# Reading a nanobody interface on a peroxiredoxin

The target, a thioredoxin-dependent peroxiredoxin from Mesoplasma lactucae: MAKVLTDLNVKELSGTNGLVVFFYPRANAGPCSIEVNVFNHKLPDIQALGYNVVGVSLDDVKTNEEFAKKEGLNYDLVADHDQKVTKKFNDLGAFDIDGKHIPIAERTTYILDKDGNIQVTLKDVQPITAATDVIKAIEGIKK

The starting nanobody: QVQLQESGGGLVQPGGSLRLSCAASGTTLSYSPLGWYRQAPGKERELVASILRSGDTYYAESVEGRFTISRDNVKNTLYLQMNSLKPEDTAMYYCRDFLPRSWGQGTQVTVSS

Here is the predicted structure of the unmutated complex.
């Protein structure tokens, strides 16, 4: 069962070669549900390349636990409610809805090596191709 | 119930060769990404070779050019051909099926004079 963490520990989460960290704006939103499911489907292929996967959003622990359970995820999520992880990656953005400024994590995916150095940054990620784009990027590294 | 059983380990001199086998029951290996990991004493288990569902193969830099991963779909068996073995290749070797997320029990490889 997926665990919901409150911090990002690259050393503990990494596979042999590194860690895929994908940020999603909001648990249970349609595009985010698509994104987490494509990563869940491709998880075996990503792991066969030596990478683990973790998702990060600003949602709290309870919301992310319900999201992970609903979607049947086989990888962990980080509930970055205090924005510490998102700020470290400079990935903080916002929605403006009805005059309200709601902070969110931008939909960006970072491919880290095992030491936590960013190997690839994938900006403006399209949910449906998110996992395939990661696999393609990792294959480009190993050439 | 998925079971993976490694064999083919042993003691070998530097420069020698071994062929590891991983026989599977309760699953069909042809549908899964597969890999070989190794773990030396006091070290983390590391991925050394894999086959993706696409059929593409990947190797750790430390074994590139010396190790070859392959799959026999008729025998439902994964192989690791290890050539030009070095003392630093000494480890317990594990096969892994990534789709049902199964591990074998391991086979010891010791490279020593």
């Amino acid at each position: 069962m997926a665990k919901v963490l409150t911090d990002l520990n690259v050393k503990e989460l990494s596979g042999t070669n590194g860690l895929v960290v994908f940020f999603y704006p909001r648990a249970n939103a349609g595009p985010c549900s698509i994104e987490v499911n494509v990563f869940n489907h491709k998880l075996p292929d990503i792991q066969a390349l030596g990478y683990n996967v973790v998702g990060v959003s600003l949602d709290d622990v309870k919301t992310n636990e319900e999201f992970a359970k609903k979607e049947g995820l086989n990888y962990d999520l980080v509930a970055d409610h205090d924005q510490k992880v998102t700020k470290k990656f400079n990935d903080l953005g916002a929605f403006d809805i009805d005059g309200k400024h709601i902070p969110i994590a931008e939909r960006t995916t970072y491919i880290l090596d095992k030491d936590g150095n960013i190997q690839v940054t994938l900006k403006d990620v399209q949910p449906i191709t998110a996992a395939t784009d990661v696999i393609k990027a990792i294959e480009g590294i190993k050439k | 119930q998925v079971q993976l059983q490694e064999s083919g380990g042993g003691l070998v001199q530097p420069g020698g060769s071994l062929r590891l086998s991983c026989a599977a029951s309760g699953t069909t290996l042809s549908y899964s990404p597969l890999g070989w990991y190794r773990q030396a004493p006091g070290k983390e288990r590391e991925l050394v070779a894999s086959i993706l569902r696409s059929g593409d193969t990947y190797y750790a830099e430390s074994v590139e050019g010396r190790f070859t991963i392959s799959r026999d779909n008729v025998k439902n068996t994964l192989y690791l051909q290890m050539n030009s073995l070095k003392p630093e290749d000494t480890a317990m070797y594990y096969c892994r099926d990534f789709l049902p997320r199964s591990w074998g029990q391991g086979t010891q490889v010791t490279v020593s004079s």

The site spans the target's helical residues Pro44, Asp45, Gln47, Ala48, Leu49, Glu139 and Lys142, with Thr16, Asn17, Gly50 and Asn74 in loops. Residues are numbered sequentially along each chain, without an antibody scheme. Every structure and outcome here comes from computation, and none from experiment.

Each design makes swaps in the binder and is compared with the best design so far.

## CDR2 and CDR3 along the Asp45 helix

What does tyrosine in place of Arg53 do? This CDR2 arginine forms a salt bridge with the target's Asp45 and a hydrogen bond to the His41 backbone.

Result: The design is predicted to bind much more weakly and is set aside. No reliable pose emerges. Tyrosine removes the charge pairing, and its rigid ring may fit poorly against the helix.

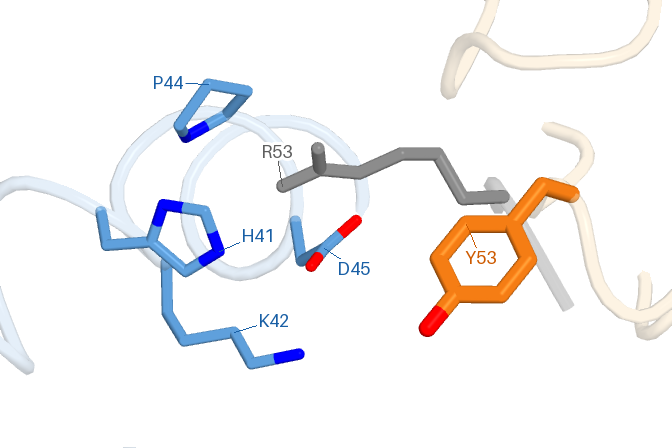
Tyrosine in place of Arg53 near the target's His41, Pro44 and Asp45, with the old side chain gray, the new one orange and target residues blue. These views use one predicted model apiece and draw its polar contacts as dashes; the discussion ignores those that don't recur across predictions.

What about phenylalanine in place of Tyr59, with glycine in place of Phe98? Tyr59 in CDR2 grazes the target's Lys142, while Phe98 in CDR3 rests on Pro44, Gln47 and Ala48.

Result: The pair is predicted to be severely damaging and is dropped. The binder finds no convincing placement. Losing the Phe98 ring is the likelier cause, though neither swap is tested alone.

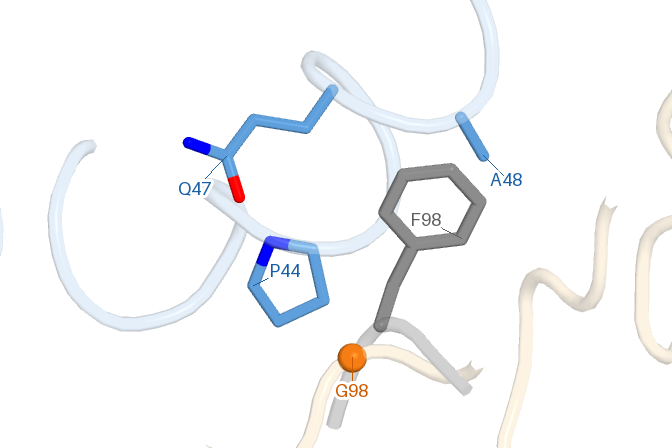
Glycine in place of Phe98, laid onto the earlier pose beside the target's Pro44, Gln47 and Ala48.

How does the binder fare with threonine in place of Arg53 and asparagine in place of Leu99? The arginine pairs with the target's Asp45, and Leu99 in CDR3 leans on Pro44.

Result: Binding is predicted to be tighter, making this the best design so far. Thr53 hydrogen-bonds to Asp45, including through backbone, and Asn99 keeps the Pro44 contact. The binder's framework Leu47 also reaches the target's Leu49. A short polar side chain may let CDR2 settle closer, but the swaps share the credit.

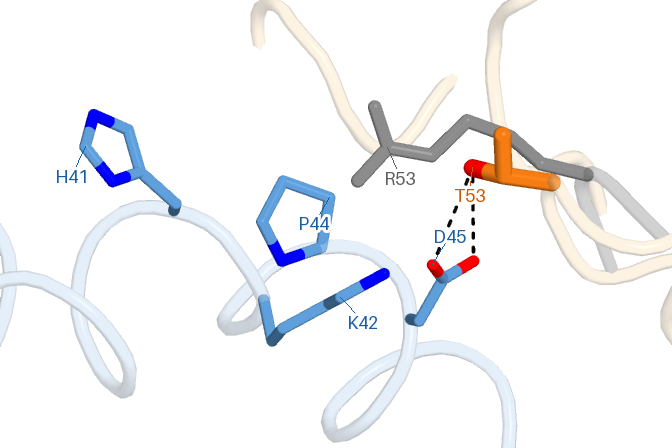
Threonine in place of Arg53, with the target's His41, Pro44 and Asp45.

What follows from tryptophan in place of Ser50 and leucine in place of Phe98? Ser50 in CDR2 sits against the target's Ala48 and hydrogen-bonds to its backbone. Phe98 covers Ala48 along with Pro44 and Gln47.

Result: Predicted binding is far weaker, with no dependable pose, and both swaps are discarded. Tryptophan probably crowds the helix, while leucine may cover less of it than a flat ring does.

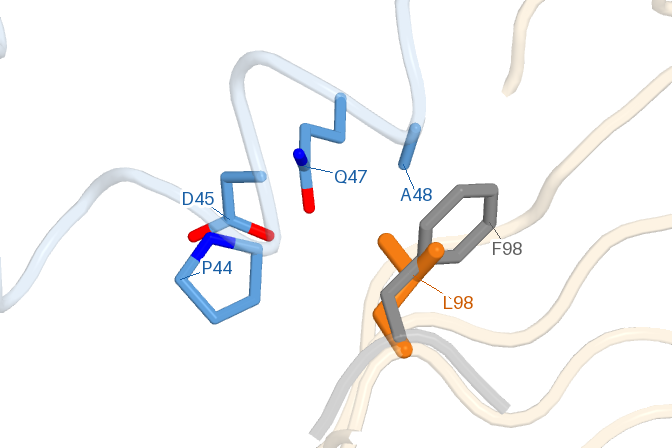
Leucine in place of Phe98, overlaid on the earlier pose with the target's Pro44, Gln47 and Ala48.

## From Glu139 to Pro44

What changes with arginine in place of Asp56 and threonine in place of Pro100? Asp56 in CDR2 lies against the target's Glu139, which is also negative. Pro100 in CDR3 has no lasting target contact.

Result: The swaps are predicted to be advantageous and join the best design so far. Arg56 packs on Glu139, while Thr100 stays clear of the target. The binder's Tyr58 gives up a hydrogen bond to Asn17 and engages Glu139, and its Leu47 leaves Leu49. Relief of charge repulsion is a plausible reason, although Thr100 could affect the loop's shape.

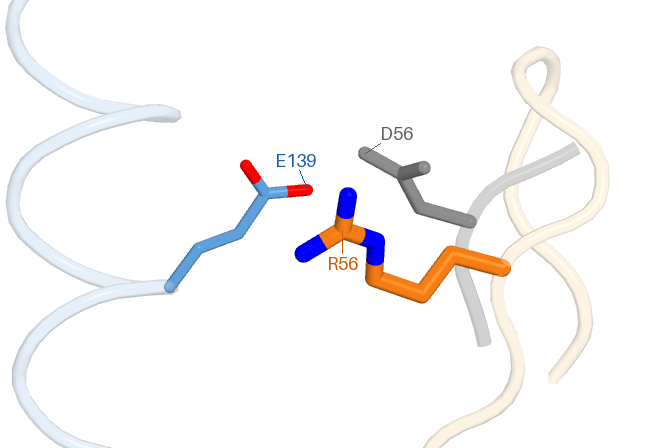
Arginine in place of Asp56, beside the target's Glu139.

What happens now with arginine in place of Thr53, the residue that hydrogen-bonds to the target's Asp45?

Result: The design is predicted to bind more weakly, so threonine stays. The salt bridge returns, but threonine's hydrogen bonds go and the binder's Tyr58 stops packing on Glu139. This lone swap suggests that close hydrogen bonding suits Asp45 better than a long, flexible, charged side chain.

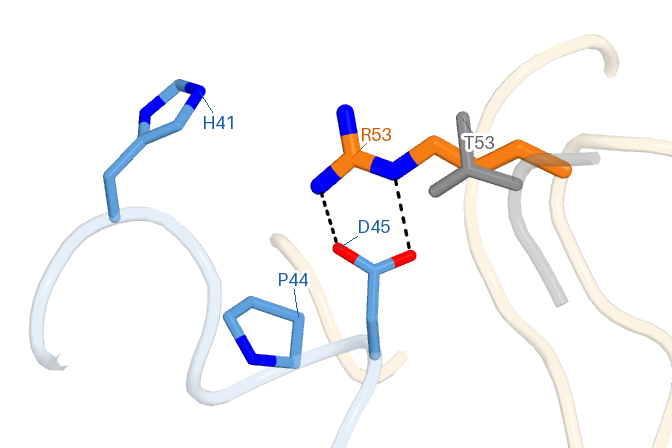
Arginine in place of Thr53, near the target's His41, Pro44 and Asp45.

What is the effect of glutamate in place of Ser30 and leucine in place of Asn99? Ser30 in CDR1 makes no steady contact, and Asn99 lies on the target's Pro44.

Result: The pair is predicted to be tolerated, with essentially no change, and is not kept. Glu30 remains away from the target, and Leu99 only brushes Pro44. Neither position seems very demanding.

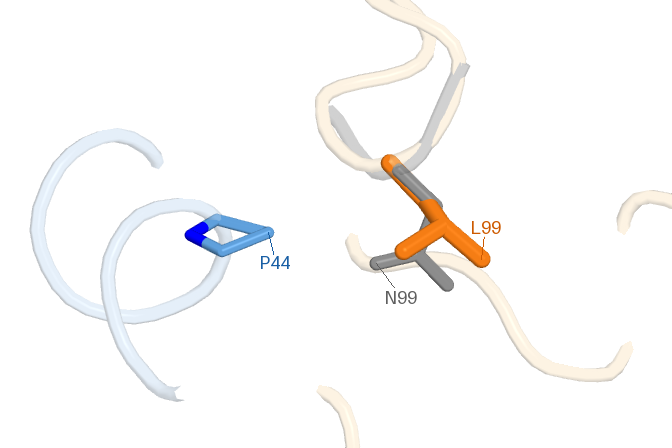
Leucine in place of Asn99, next to the target's Pro44.

How does the interface respond to arginine in place of both Pro33 and Thr53? Pro33 in CDR1 packs on the target's Pro44 and Asp45, and Thr53 hydrogen-bonds to Asp45.

Result: This design is predicted to bind much more weakly, lacks a reliable pose and is rejected. Arg53 alone costs less, so Arg33 probably adds to the damage, perhaps by forcing bulk into a tight space.

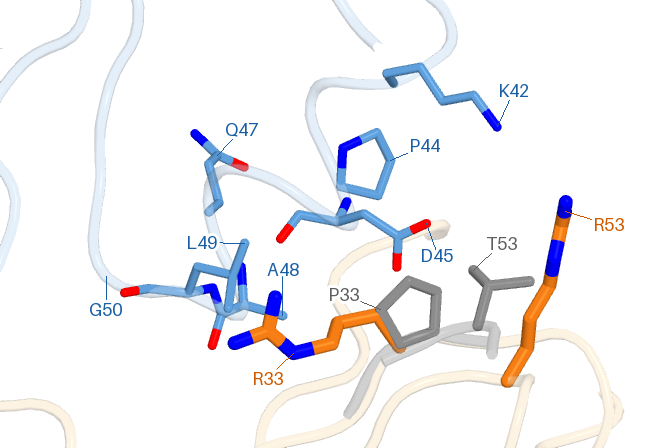
Arginines in place of Pro33 and Thr53, laid onto the earlier pose near the target's Pro44, Asp45 and Ala48.

## Around Ala48 and Leu49

What comes of methionine in place of Leu52 and glutamine in place of Arg101? Leu52 in CDR2 nestles against the target's Asp45, Ala48 and Leu49. Arg101 in CDR3 just reaches Asn74.

Result: The prediction is for much weaker binding, and neither swap survives. Gln101 gains a hydrogen bond to the target's Gln47, but the pose shifts, Met52 misses Leu49, and Thr53 loses its hydrogen bonds to Asp45. Branched leucine may seat CDR2 better, though either swap could cause the shift.

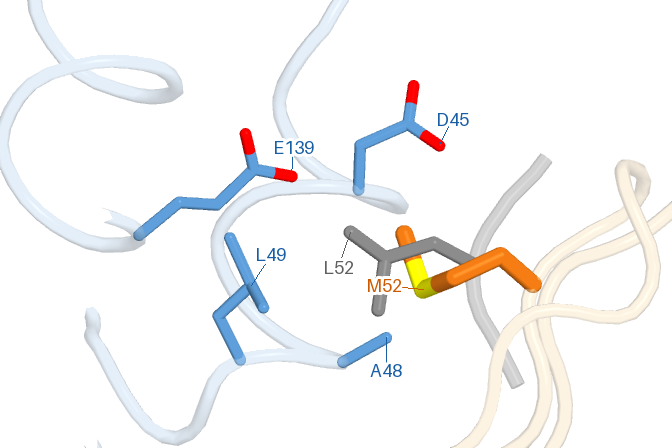
Methionine in place of Leu52, with the target's Asp45, Ala48 and Leu49.

And with leucine in place of Phe98 and tyrosine in place of Arg101? Phe98 lies across the target's Pro44, Gln47 and Ala48, while Arg101 skims Asn74.

Result: The combination is predicted to be severely damaging, gives no trustworthy pose and is abandoned. Every design lacking Phe98 has fared this way, which points toward the ring, although each carries a second swap.

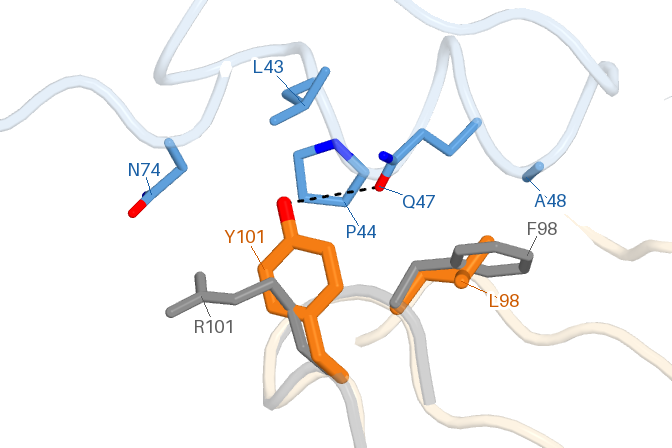
Leucine in place of Phe98 and tyrosine in place of Arg101, with the target's Pro44, Gln47, Ala48 and Asn74.

What do asparagine in place of Ser50 and threonine in place of Tyr58 bring? Ser50 hydrogen-bonds to the target's Ala48 backbone. Tyr58 in CDR2 packs on Leu49, Glu139 and Lys142 and hydrogen-bonds to Glu139.

Result: Far weaker binding is predicted, without a credible pose, so the best design so far stands. Asparagine may be too large for serine's niche, and threonine is probably too short to replace the ring.

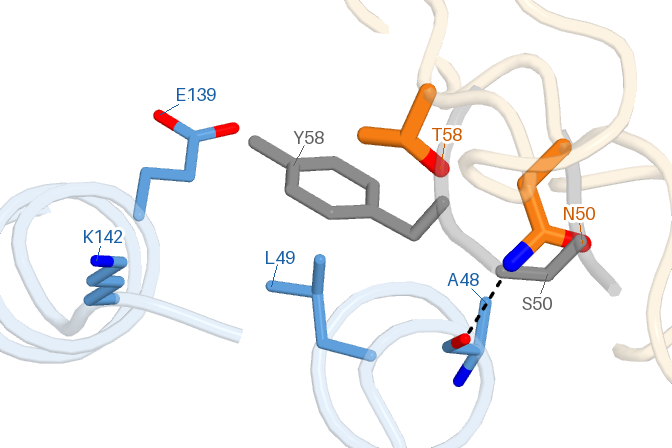
Asparagine in place of Ser50 and threonine in place of Tyr58, near the target's Ala48, Leu49, Glu139 and Lys142.

## CDR1 and the face of CDR2

What does alanine in place of Pro33 do, where the proline touches the target's Pro44 and Asp45?

Result: The design is predicted to bind more tightly and becomes the best design so far. Ala33 touches only Pro44, but the binder's Thr53 now packs on Asp45 and its Leu47 on Ala48. Tyr58 lets go of Leu49 and Glu139 and hydrogen-bonds to Asn17. The smaller residue may let its neighbours settle more comfortably.

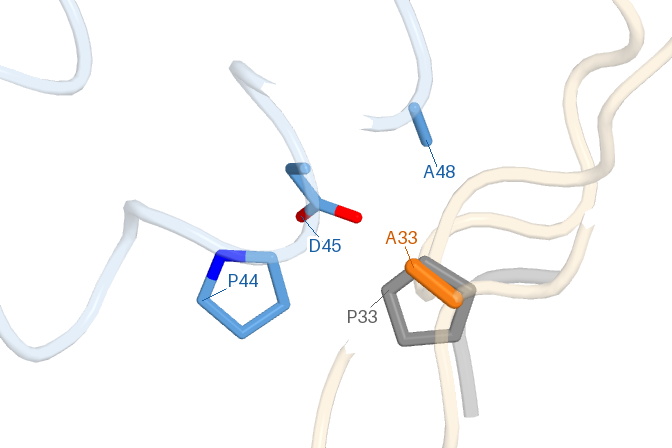
Alanine in place of Pro33, beside the target's Pro44, Asp45 and Ala48.

What about tryptophan in place of Tyr58, which now hydrogen-bonds to the target's Asn17 and rests on Lys142?

Result: Predicted binding is about the same, and tyrosine stays. Trp58 packs on Asn17 and Leu49, so its broader surface may offset the lost contacts.

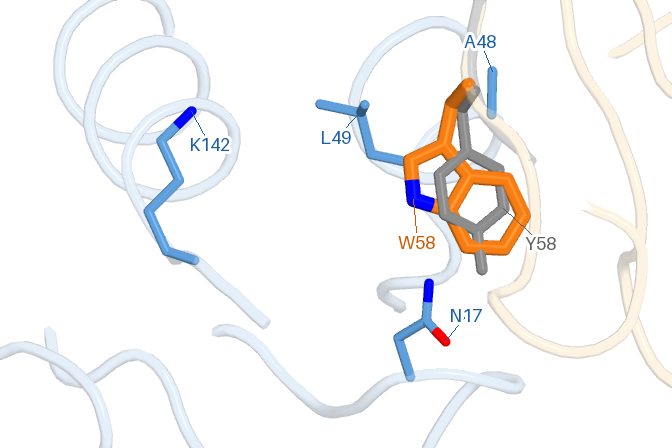
Tryptophan in place of Tyr58, among the target's Asn17, Leu49 and Lys142.

How does the binder take tyrosine in place of Arg56 and leucine in place of Arg101? Arg56 now forms a salt bridge with the target's Glu139, and Arg101 grazes Asn74.

Result: The swaps are predicted to be damaging and are left behind. Tyr56 packs on Leu49 and Glu139, while Leu101 makes no steady contact. The binder's Ala33 gains Asp45, and its Leu47 loses Ala48. Packing may not repay the missing salt bridge, though Leu101 could contribute.

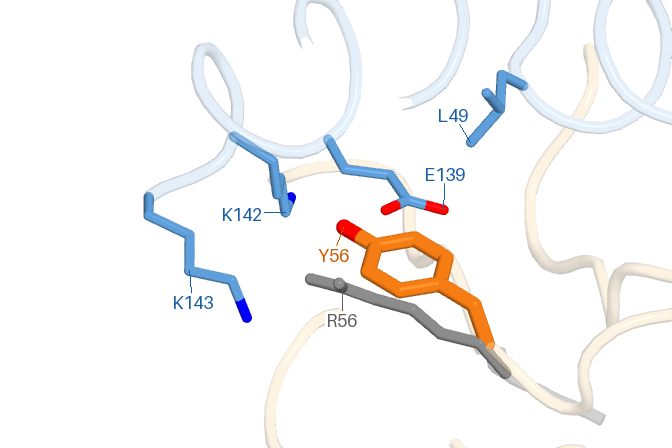
Tyrosine in place of Arg56, near the target's Leu49, Glu139 and Lys142.

What happens with leucine in place of Ser50 and isoleucine in place of Arg101? Ser50 hydrogen-bonds to the target's Ala48 backbone, and Arg101 lightly touches Asn74.

Result: The design is predicted to bind much more weakly, has no reliable pose and is dropped. Leucine adds bulk and lacks a hydroxyl, a likely problem so near the helix, but its effect is not separated from that of Ile101.

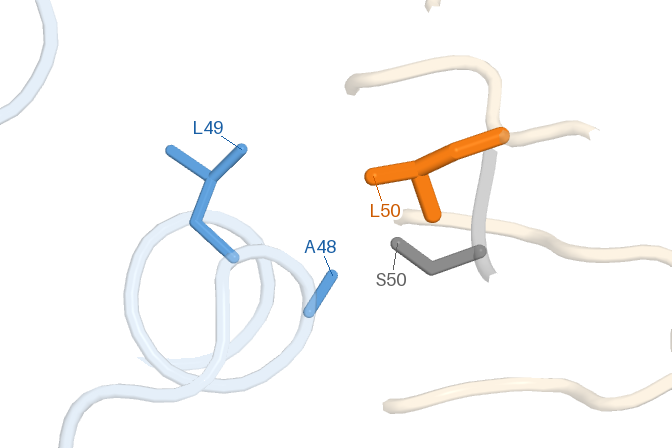
Leucine in place of Ser50, beside the target's Ala48 and Leu49.

## The interface as a whole

The best design overall carries Ala33, Thr53, Arg56, Asn99 and Thr100. It is predicted to bind much more tightly than the starting nanobody, with a confidently modelled interface.

Its sequence: QVQLQESGGGLVQPGGSLRLSCAASGTTLSYSALGWYRQAPGKERELVASILTSGRTYYAESVEGRFTISRDNVKNTLYLQMNSLKPEDTAMYYCRDFNTRSWGQGTQVTVSS

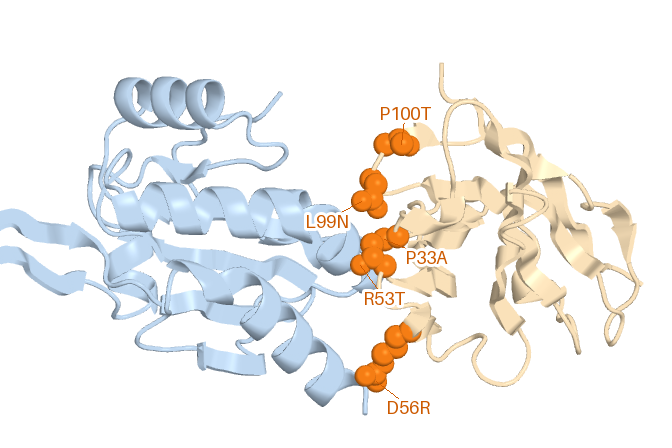
The final complex, with the target pale blue, the binder pale orange and side chains that differ from the start as orange spheres.

The predictions favor a close fit along the target's helix from Pro44 to Leu49. Single swaps support small side chains there: alanine at binder position 33, and threonine hydrogen-bonding to Asp45 at 53. Paired swaps suggest keeping little Ser50 at the Ala48 backbone, branched Leu52 against Leu49, and aromatic Phe98 over Pro44, Gln47 and Ala48. At the edge, the predictions lean toward a positive residue at 56 facing Glu139 and a large aromatic at 58. Framework Leu47 holds the target's Thr16, but is never varied.

The predictions argue against bulk at binder positions 33, 50 and 53, a negative charge facing Glu139, and removal of the Phe98 ring. Keeping Arg101 is also prudent: every design replacing it, always alongside another swap, is predicted to bind more weakly, although its light contact does not explain why.